Scientist: A leucine on one helix of our target, the blue-light-activated protein from Methylobacterium gregans, faces our nanobody's framework, with a glutamate close by.

The target sequence is: MNAHLPAPSPVVLVVEDESLVRMVAVDILEDEGFTILEAANADEAWAILEGRADIGVLFTDVNMPGMMDGLALATLVAERWPHIRLVITSGRRGFGNSEMPDNGQFVQKPYRQIDLMSAIAHAA

The starting nanobody is: QVQLVESGGGLVQAGGSLRLSCAASGSISSFNGIGWYRQAPGKERELVAAILILSSKTYYADSVKGRFTISRDNAKNTVYLQMNSLKPEDTAVYYCAAFGRADDRLYWGQGTQVTVSS

Structure prediction before any mutation:
Amino acid sequence: MNAHLPAPSPVVLVVEDESLVRMVAVDILEDEGFTILEAANADEAWAILEGRADIGVLFTDVNMPGMMDGLALATLVAERWPHIRLVITSGRRGFGNSEMPDNGQFVQKPYRQIDLMSAIAHAA
Amino acid sequence: QVQLVESGGGLVQAGGSLRLSCAASGSISSFNGIGWYRQAPGKERELVAAILILSSKTYYADSVKGRFTISRDNAKNTVYLQMNSLKPEDTAVYYCAAFGRADDRLYWGQGTQVTVSS
């Protein structure tokens, strides 16, 4: 077995305003070896995105209360940084591929760890 | 429908201890994580302790590390927060919150008041 990673893992920015929910997502992704950056809202996420060139994945929940929901954030990110893969999750309202930005992948909640890891791993 | 019922709050002298309980109406294994938030008057609600159910990893806010311990009893579908060496700054309403694995919903209890007198 190749003990070295066959390809570098992308840096994943997790955007989620609810601390417990964010912690669960971060724990799953860190256990799989990803480097995780965290933001509690769209303004924090944007500042991080502008300051880093190595972010390859934006992970956000569509139901992010407050100023901007995750789909709106993802749409703006897709326009500004088209190389960033979008992983958008939802469990409360049905979202289909017709509402996704061009480079987005939708992961239906409750998401299985393998589905989440597949969406993120292919970003590298 | 998941219900969370907190108990164990009250008035305690600084330096004292309290144990909060959060009883779930269903199995704890149905959540990805369970945690305790607190909100003092005029402050934002903050997560103070959590347990990730599948990994059993725990989290503590810096302000409570070494003083608070989160634990669970799966047979009773209950999560506990043991609070030791309490300070007046720990005065708040404490809320149990649980993140549902199957429905991806965050459930909240009604809250229990903890008051630490100097």

Colleague: Numbering runs sequentially along each chain. Those are the target's Leu20 and Glu18, and the binder's Tyr37 hydrogen-bonds to the first's backbone and the second's side chain. All structures and binding changes here come from computation, not measurement.

Scientist: Take tyrosine 59 to threonine in CDR2 and alanine 97 to proline in CDR3. The tyrosine rests on target Met23; the alanine grazes Leu20. Is this mutant predicted to bind less well?

Colleague: No, comparable binding is predicted, so we keep the starting design. Both contacts persist, suggesting Met23 doesn't require an aromatic partner.

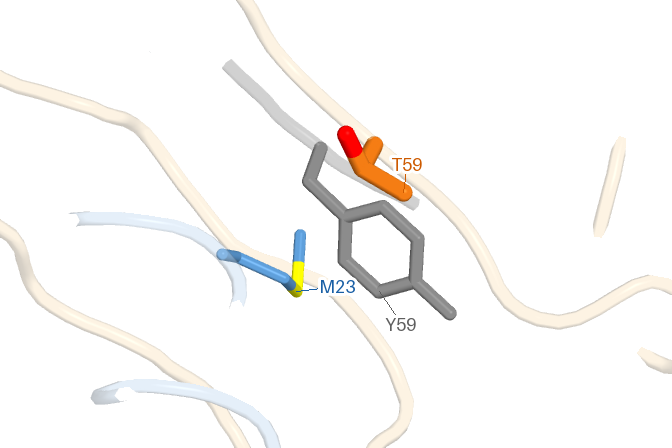
Tyrosine 59 to threonine beside target Met23, with old side chains gray, new ones orange and target residues blue. These views use one predicted model apiece and draw its polar contacts as dashes; some don't hold up in repeat predictions, and the text doesn't count them.

Scientist: In CDR3, Arg105 has no steady contact and Leu106 lies against target Glu18. Do arginine 105 to lysine and leucine 106 to asparagine compromise recognition?

Colleague: Yes, predicted recognition suffers. Asn106 only brushes Glu18 and Val21, and the binder's Tyr37 loses its packing on Glu18 and Leu20. The leucine may support that cluster.

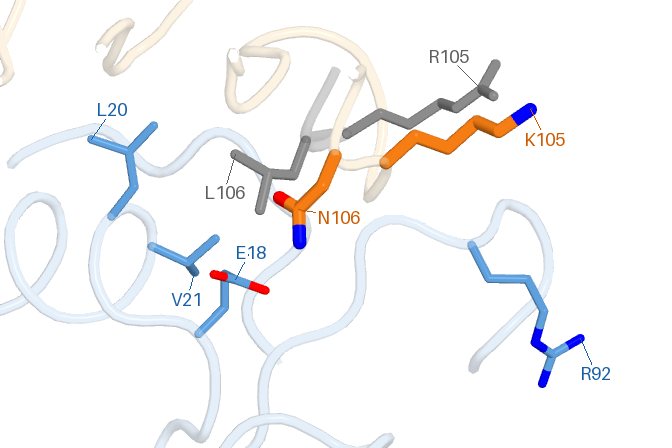
Leucine 106 to asparagine and arginine 105 to lysine, with target Glu18, Leu20 and Val21.

Scientist: Consider aspartate 103 to glycine, aspartate 104 to serine and arginine 105 to proline. Only Asp104 has a steady partner, target Lys109. Is this mutant likely to be stickier?

Colleague: No, it's predicted to be less sticky. The pose shifts, and although CDR2 gains contacts with target Asp27, the binder's Tyr37 loses both hydrogen bonds. Glycine and proline may reshape CDR3.

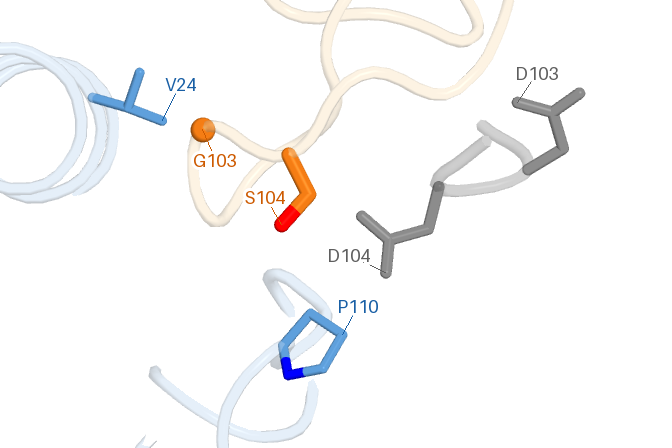
Aspartate 104 to serine and aspartate 103 to glycine near target Val24 and Pro110, with the old binder laid onto the new pose.

Scientist: Lys57 forms a salt bridge with target Asp27, and Ala102 skims Pro110. Do lysine 57 to arginine and alanine 102 to phenylalanine cost us anything?

Colleague: No, computed binding holds, without improving. Arg57 bridges both Asp27 and Asp31, while Phe102 still only skims Pro110. Exposed salt bridges may add little because water competes for the charges.

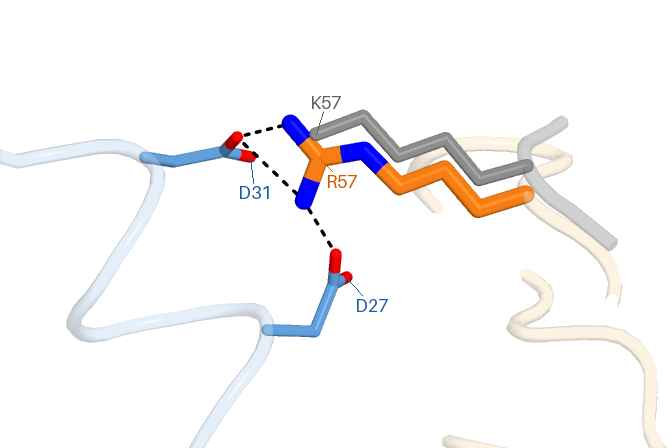
Lysine 57 to arginine beside target Asp27 and Asp31.

Scientist: Can you tell me whether glycine 35 to asparagine, in CDR1, and alanine 98 to proline damage the interface? Both original residues lightly touch target Leu20.

Colleague: Yes, predicted binding suffers badly, and no reliable pose emerges. Asparagine might crowd Leu20, or proline might distort the strand entering CDR3.

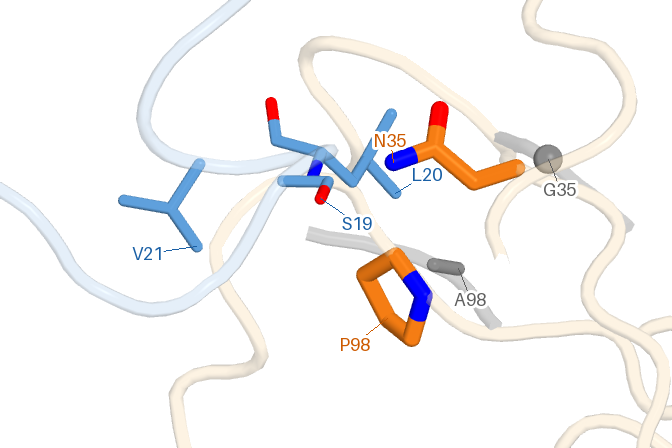
Alanine 98 to proline and glycine 35 to asparagine near target Ser19, Leu20 and Val21, with the mutant laid onto the earlier pose.

Scientist: In CDR2, Ala50 grazes target Leu20 and Met23, and Leu52 sits against Met23 and Asp27. With alanine 50 to glycine and leucine 52 to tyrosine, is weaker binding predicted?

Colleague: Yes, weaker binding is predicted. Tyr52 leaves Met23 for Val24, Asp27 and Ile28, and Gly50 no longer reaches Leu20. Thinner cover over Leu20 and Met23 could be responsible.

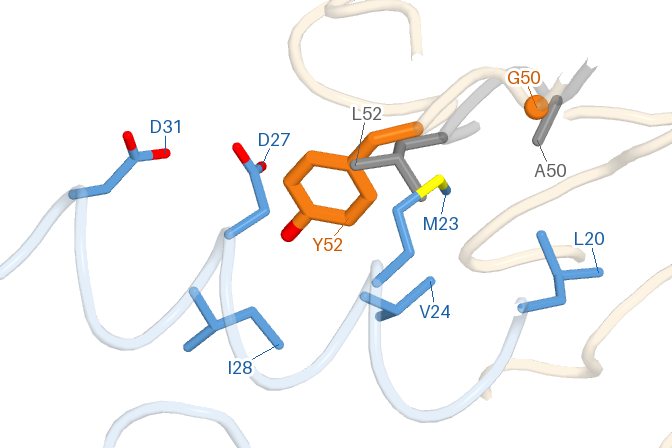
Leucine 52 to tyrosine and alanine 50 to glycine, with target Leu20, Met23, Val24, Asp27 and Ile28.

Scientist: Do asparagine 32 to leucine, leucine 52 to arginine and arginine 105 to asparagine compromise recognition? Asn32, in CDR1, meets target Val24; the others start as before.

Colleague: No, predicted recognition is about the same, so the starting design remains the running best. Leu32 keeps Val24, and Asn105 stays free. Arg52 gives up Met23 but pairs with Asp27 and Asp31, perhaps an even trade.

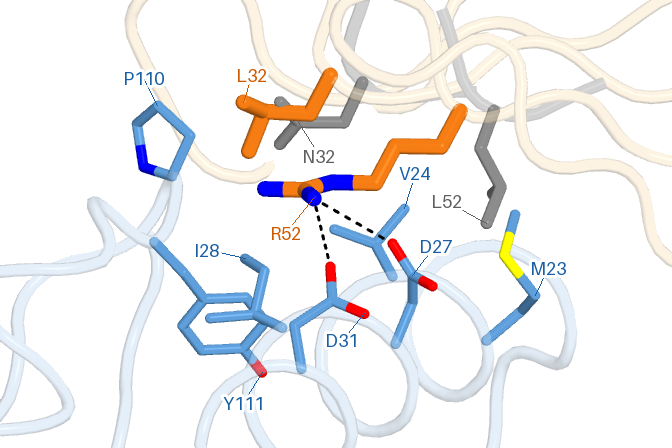
Leucine 52 to arginine and asparagine 32 to leucine, with target Met23, Val24, Asp27 and Asp31.

Scientist: Are asparagine 32 to tyrosine and serine 56 to asparagine likely to make it stickier? Asn32 again starts on target Val24, and Ser56 has no lasting partner.

Colleague: Yes, it's predicted to be stickier, and becomes the running best. Tyr32 keeps Val24 and hydrogen-bonds to the backbone of target Tyr111. That link between helix and loop is a plausible reason, since Asn56 makes no steady contact, though the mutations aren't tested separately.

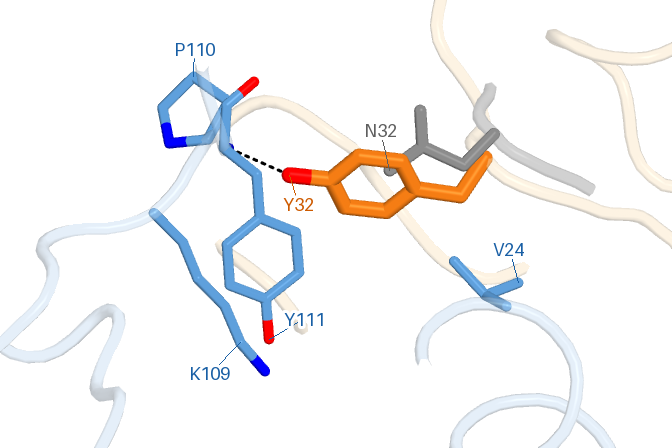
Asparagine 32 to tyrosine, with target Val24, Pro110 and Tyr111.

Scientist: Lys57 now bridges target Asp27 and Asp31, and Asp104 still meets Lys109. Is there a cost to lysine 57 to asparagine with aspartate 104 to tryptophan?

Colleague: No cost is predicted, nor any clear gain, so neither is kept. Asn57 loses the salt bridges, while Trp104 finds the target's hydrophobic Ile28, Tyr111 and Leu116. The effects may cancel.

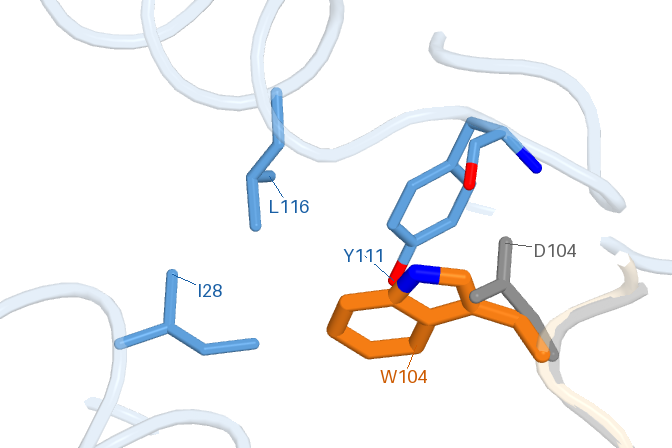
Aspartate 104 to tryptophan near target Ile28, Tyr111 and Leu116, with the old binder laid onto the new pose.

Scientist: Phe99 covers target Val21 and Val24, Asp104 meets Lys109, and Arg105 is free. Can you tell whether phenylalanine 99 to valine, aspartate 104 to leucine and arginine 105 to glutamine damage the interface?

Colleague: No, they benefit predicted binding, and all three join the running best. Val99 adds Leu20, Leu104 nestles against Ile28, Tyr111 and Arg112, and Gln105 meets Pro110. The binder's Tyr32 also reaches Ile28 and Gln113. Broader hydrophobic packing probably outweighs the loss of Lys57's bridge to Asp27.

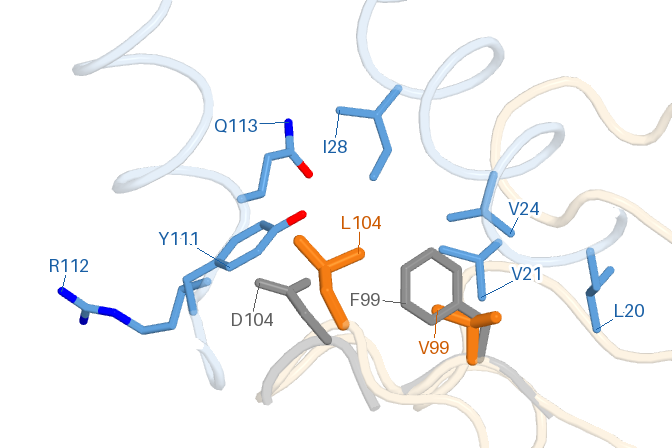
Aspartate 104 to leucine and phenylalanine 99 to valine near target Leu20, Val24, Ile28 and Tyr111, with the old binder laid onto the new pose.

Scientist: Leu54 and Ser55 now hydrogen-bond to target Asp27, Leu54 also touches Ile28 and Asp31, and Ala97 grazes Leu20. Is weaker binding expected from leucine 54 to histidine, serine 55 to tyrosine and alanine 97 to leucine?

Colleague: No, comparable binding is expected, and the running best stands. His54 disengages, but Tyr55 lies on Asp27 and hydrogen-bonds to Asp31, and Leu97 presses on Leu20. Gains and losses seem to balance.

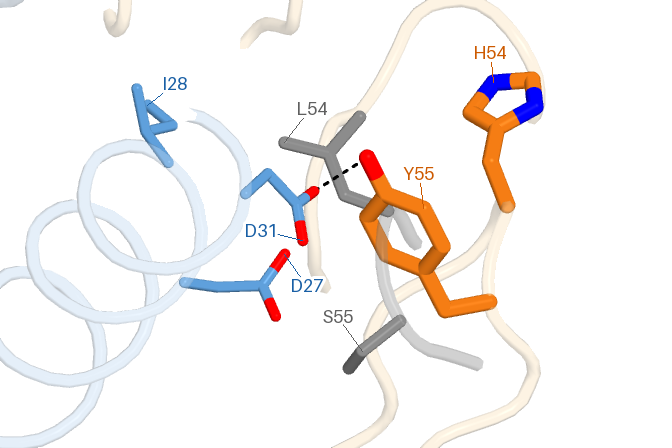
Serine 55 to tyrosine and leucine 54 to histidine, with target Asp27, Ile28 and Asp31.

Scientist: Do leucine 52 to proline, alanine 97 to serine and alanine 98 to glycine compromise recognition? Leu52 spans target Met23, Val24 and Asp27; both alanines brush Leu20.

Colleague: Yes, modelled recognition is compromised. Pro52 loses Val24, and the binder's Leu104 slips off Ile28. Ser97 and Gly98 still brush Leu20, so altered backbone flexibility may be part of the cause.

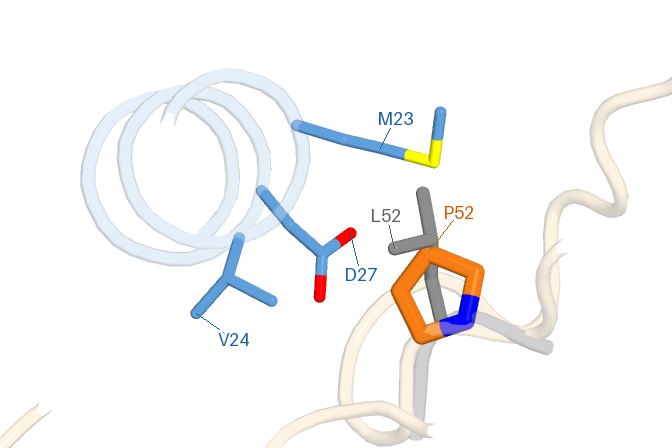
Leucine 52 to proline beside target Met23, Val24 and Asp27.

Scientist: Gly33 just reaches target Leu20 and Val24, and Leu54 contacts Asp27, Ile28 and Asp31. Are glycine 33 to tryptophan and leucine 54 to threonine likely to make it stickier?

Colleague: No, predicted binding is essentially unchanged, so neither is kept. Trp33 stretches across Leu20, Met23, Val24 and Asp27, but Thr54 lets go, and the binder's Leu52 loses Met23 and Val24. The tryptophan may largely replace existing packing.

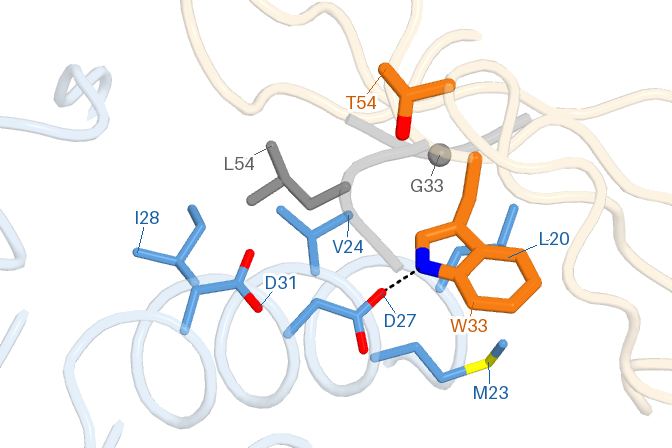
Glycine 33 to tryptophan and leucine 54 to threonine, with target Leu20, Met23, Val24 and Asp27.

Scientist: Do leucine 52 to histidine, leucine 54 to proline and leucine 106 to glycine cost us anything? The first two line the target helix, and Leu106 now covers Glu18, Leu20 and Val21.

Colleague: Yes, a great deal of predicted binding is lost. His52 keeps only Asp27, Pro54 detaches and Gly106 scarcely reaches Val21. The binder's Tyr37 loses Glu18. It also suffers in the Asn106 mutant, which suggests Leu106 braces it.

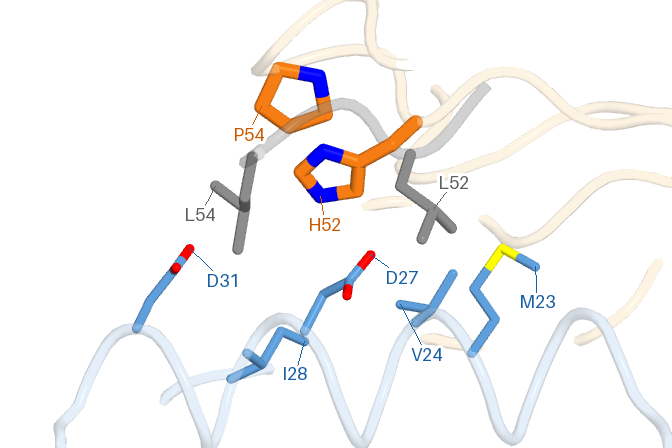
Leucine 52 to histidine and leucine 54 to proline, with target Met23, Val24, Asp27, Ile28 and Asp31.

Scientist: Tyr59 rests on target Met23, and Asp103 now skims Pro110 and Tyr111. Can you tell whether tyrosine 59 to arginine and aspartate 103 to glycine damage the interface?

Colleague: Yes, binding is expected to suffer. Arg59 retains Met23, and Gly103 gains a backbone hydrogen bond with Tyr111, but the binder's Leu104 moves from Ile28 and Arg112 to Val21 and Ala25. Glycine may let CDR3 settle less favorably.

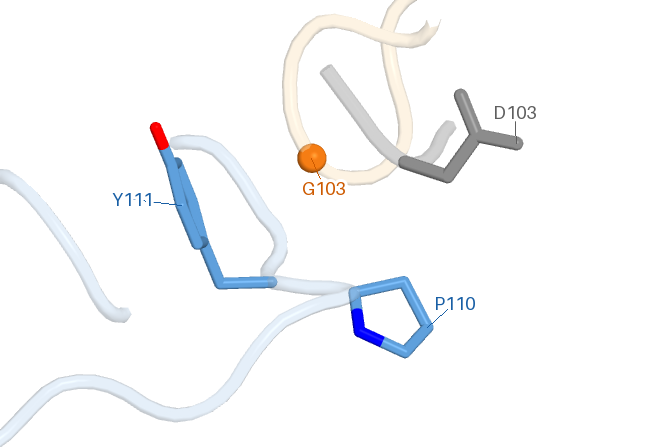
Aspartate 103 to glycine beside target Pro110 and Tyr111.

Scientist: With glycine 33 to alanine and aspartate 103 to methionine, is weaker binding predicted? Gly33 still grazes target Leu20 and Val24, and Asp103 skims Pro110 and Tyr111.

Colleague: No, better binding is predicted, and both mutations are kept. Ala33 settles on Leu20, and Met103 lies along Pro110, Tyr111 and Arg112. Each turns a glancing touch into nonpolar packing, so either could contribute.

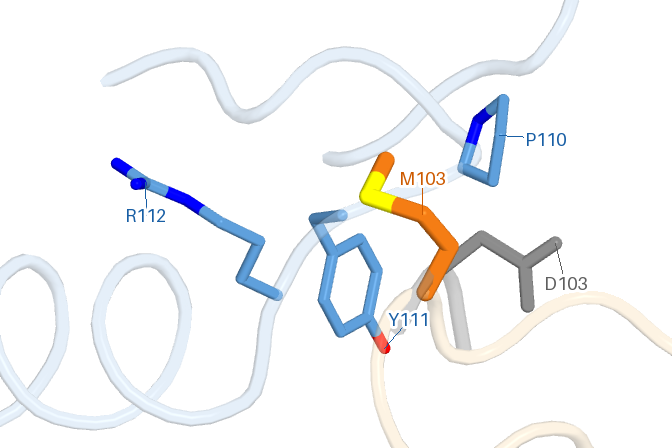
Aspartate 103 to methionine beside target Pro110, Tyr111 and Arg112.

Scientist: Which design is best overall?

Colleague: That last mutant, which has a confidently modelled interface and is predicted to bind far better than the start.

Its sequence is: QVQLVESGGGLVQAGGSLRLSCAASGSISSFYAIGWYRQAPGKERELVAAILILSNKTYYADSVKGRFTISRDNAKNTVYLQMNSLKPEDTAVYYCAAVGRAMLQLYWGQGTQVTVSS

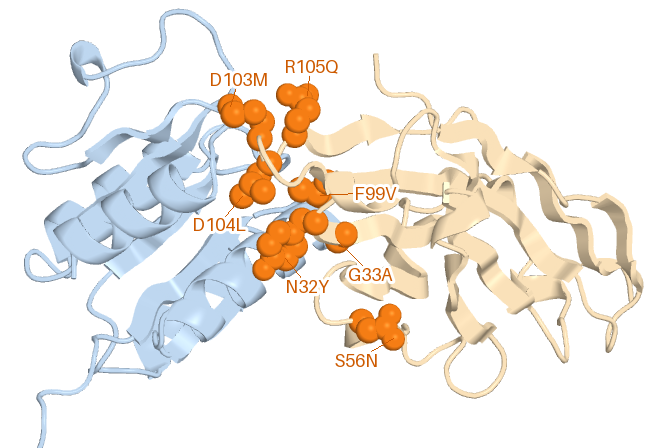
The final complex, target pale blue and binder pale orange, with side chains that differ from the start as orange spheres.

Scientist: What does this target want from a binder?

Colleague: The predictions favor nonpolar cover over its Leu20, Val21 and Val24, supplied by the binder's Ala33, Leu47, Val99 and Leu106, with Tyr37 hydrogen-bonded to target Glu18 and the Leu20 backbone. They favor tyrosine at binder position 32, spanning target Val24 to Gln113, and hydrophobic side chains at 103 and 104, against target Ile28 and the loop from Pro110 to Arg112. The binder's Ala50 and Tyr59 cover target Met23, and Lys57 pairs with Asp27, though extra salt bridges bring no evident gain.

With mutations grouped, blame is uncertain, but the predictions argue against replacing binder Leu106 with something small or polar, putting glycine at 103, disturbing Gly35 and Ala98, or placing tyrosine, proline or histidine at 52.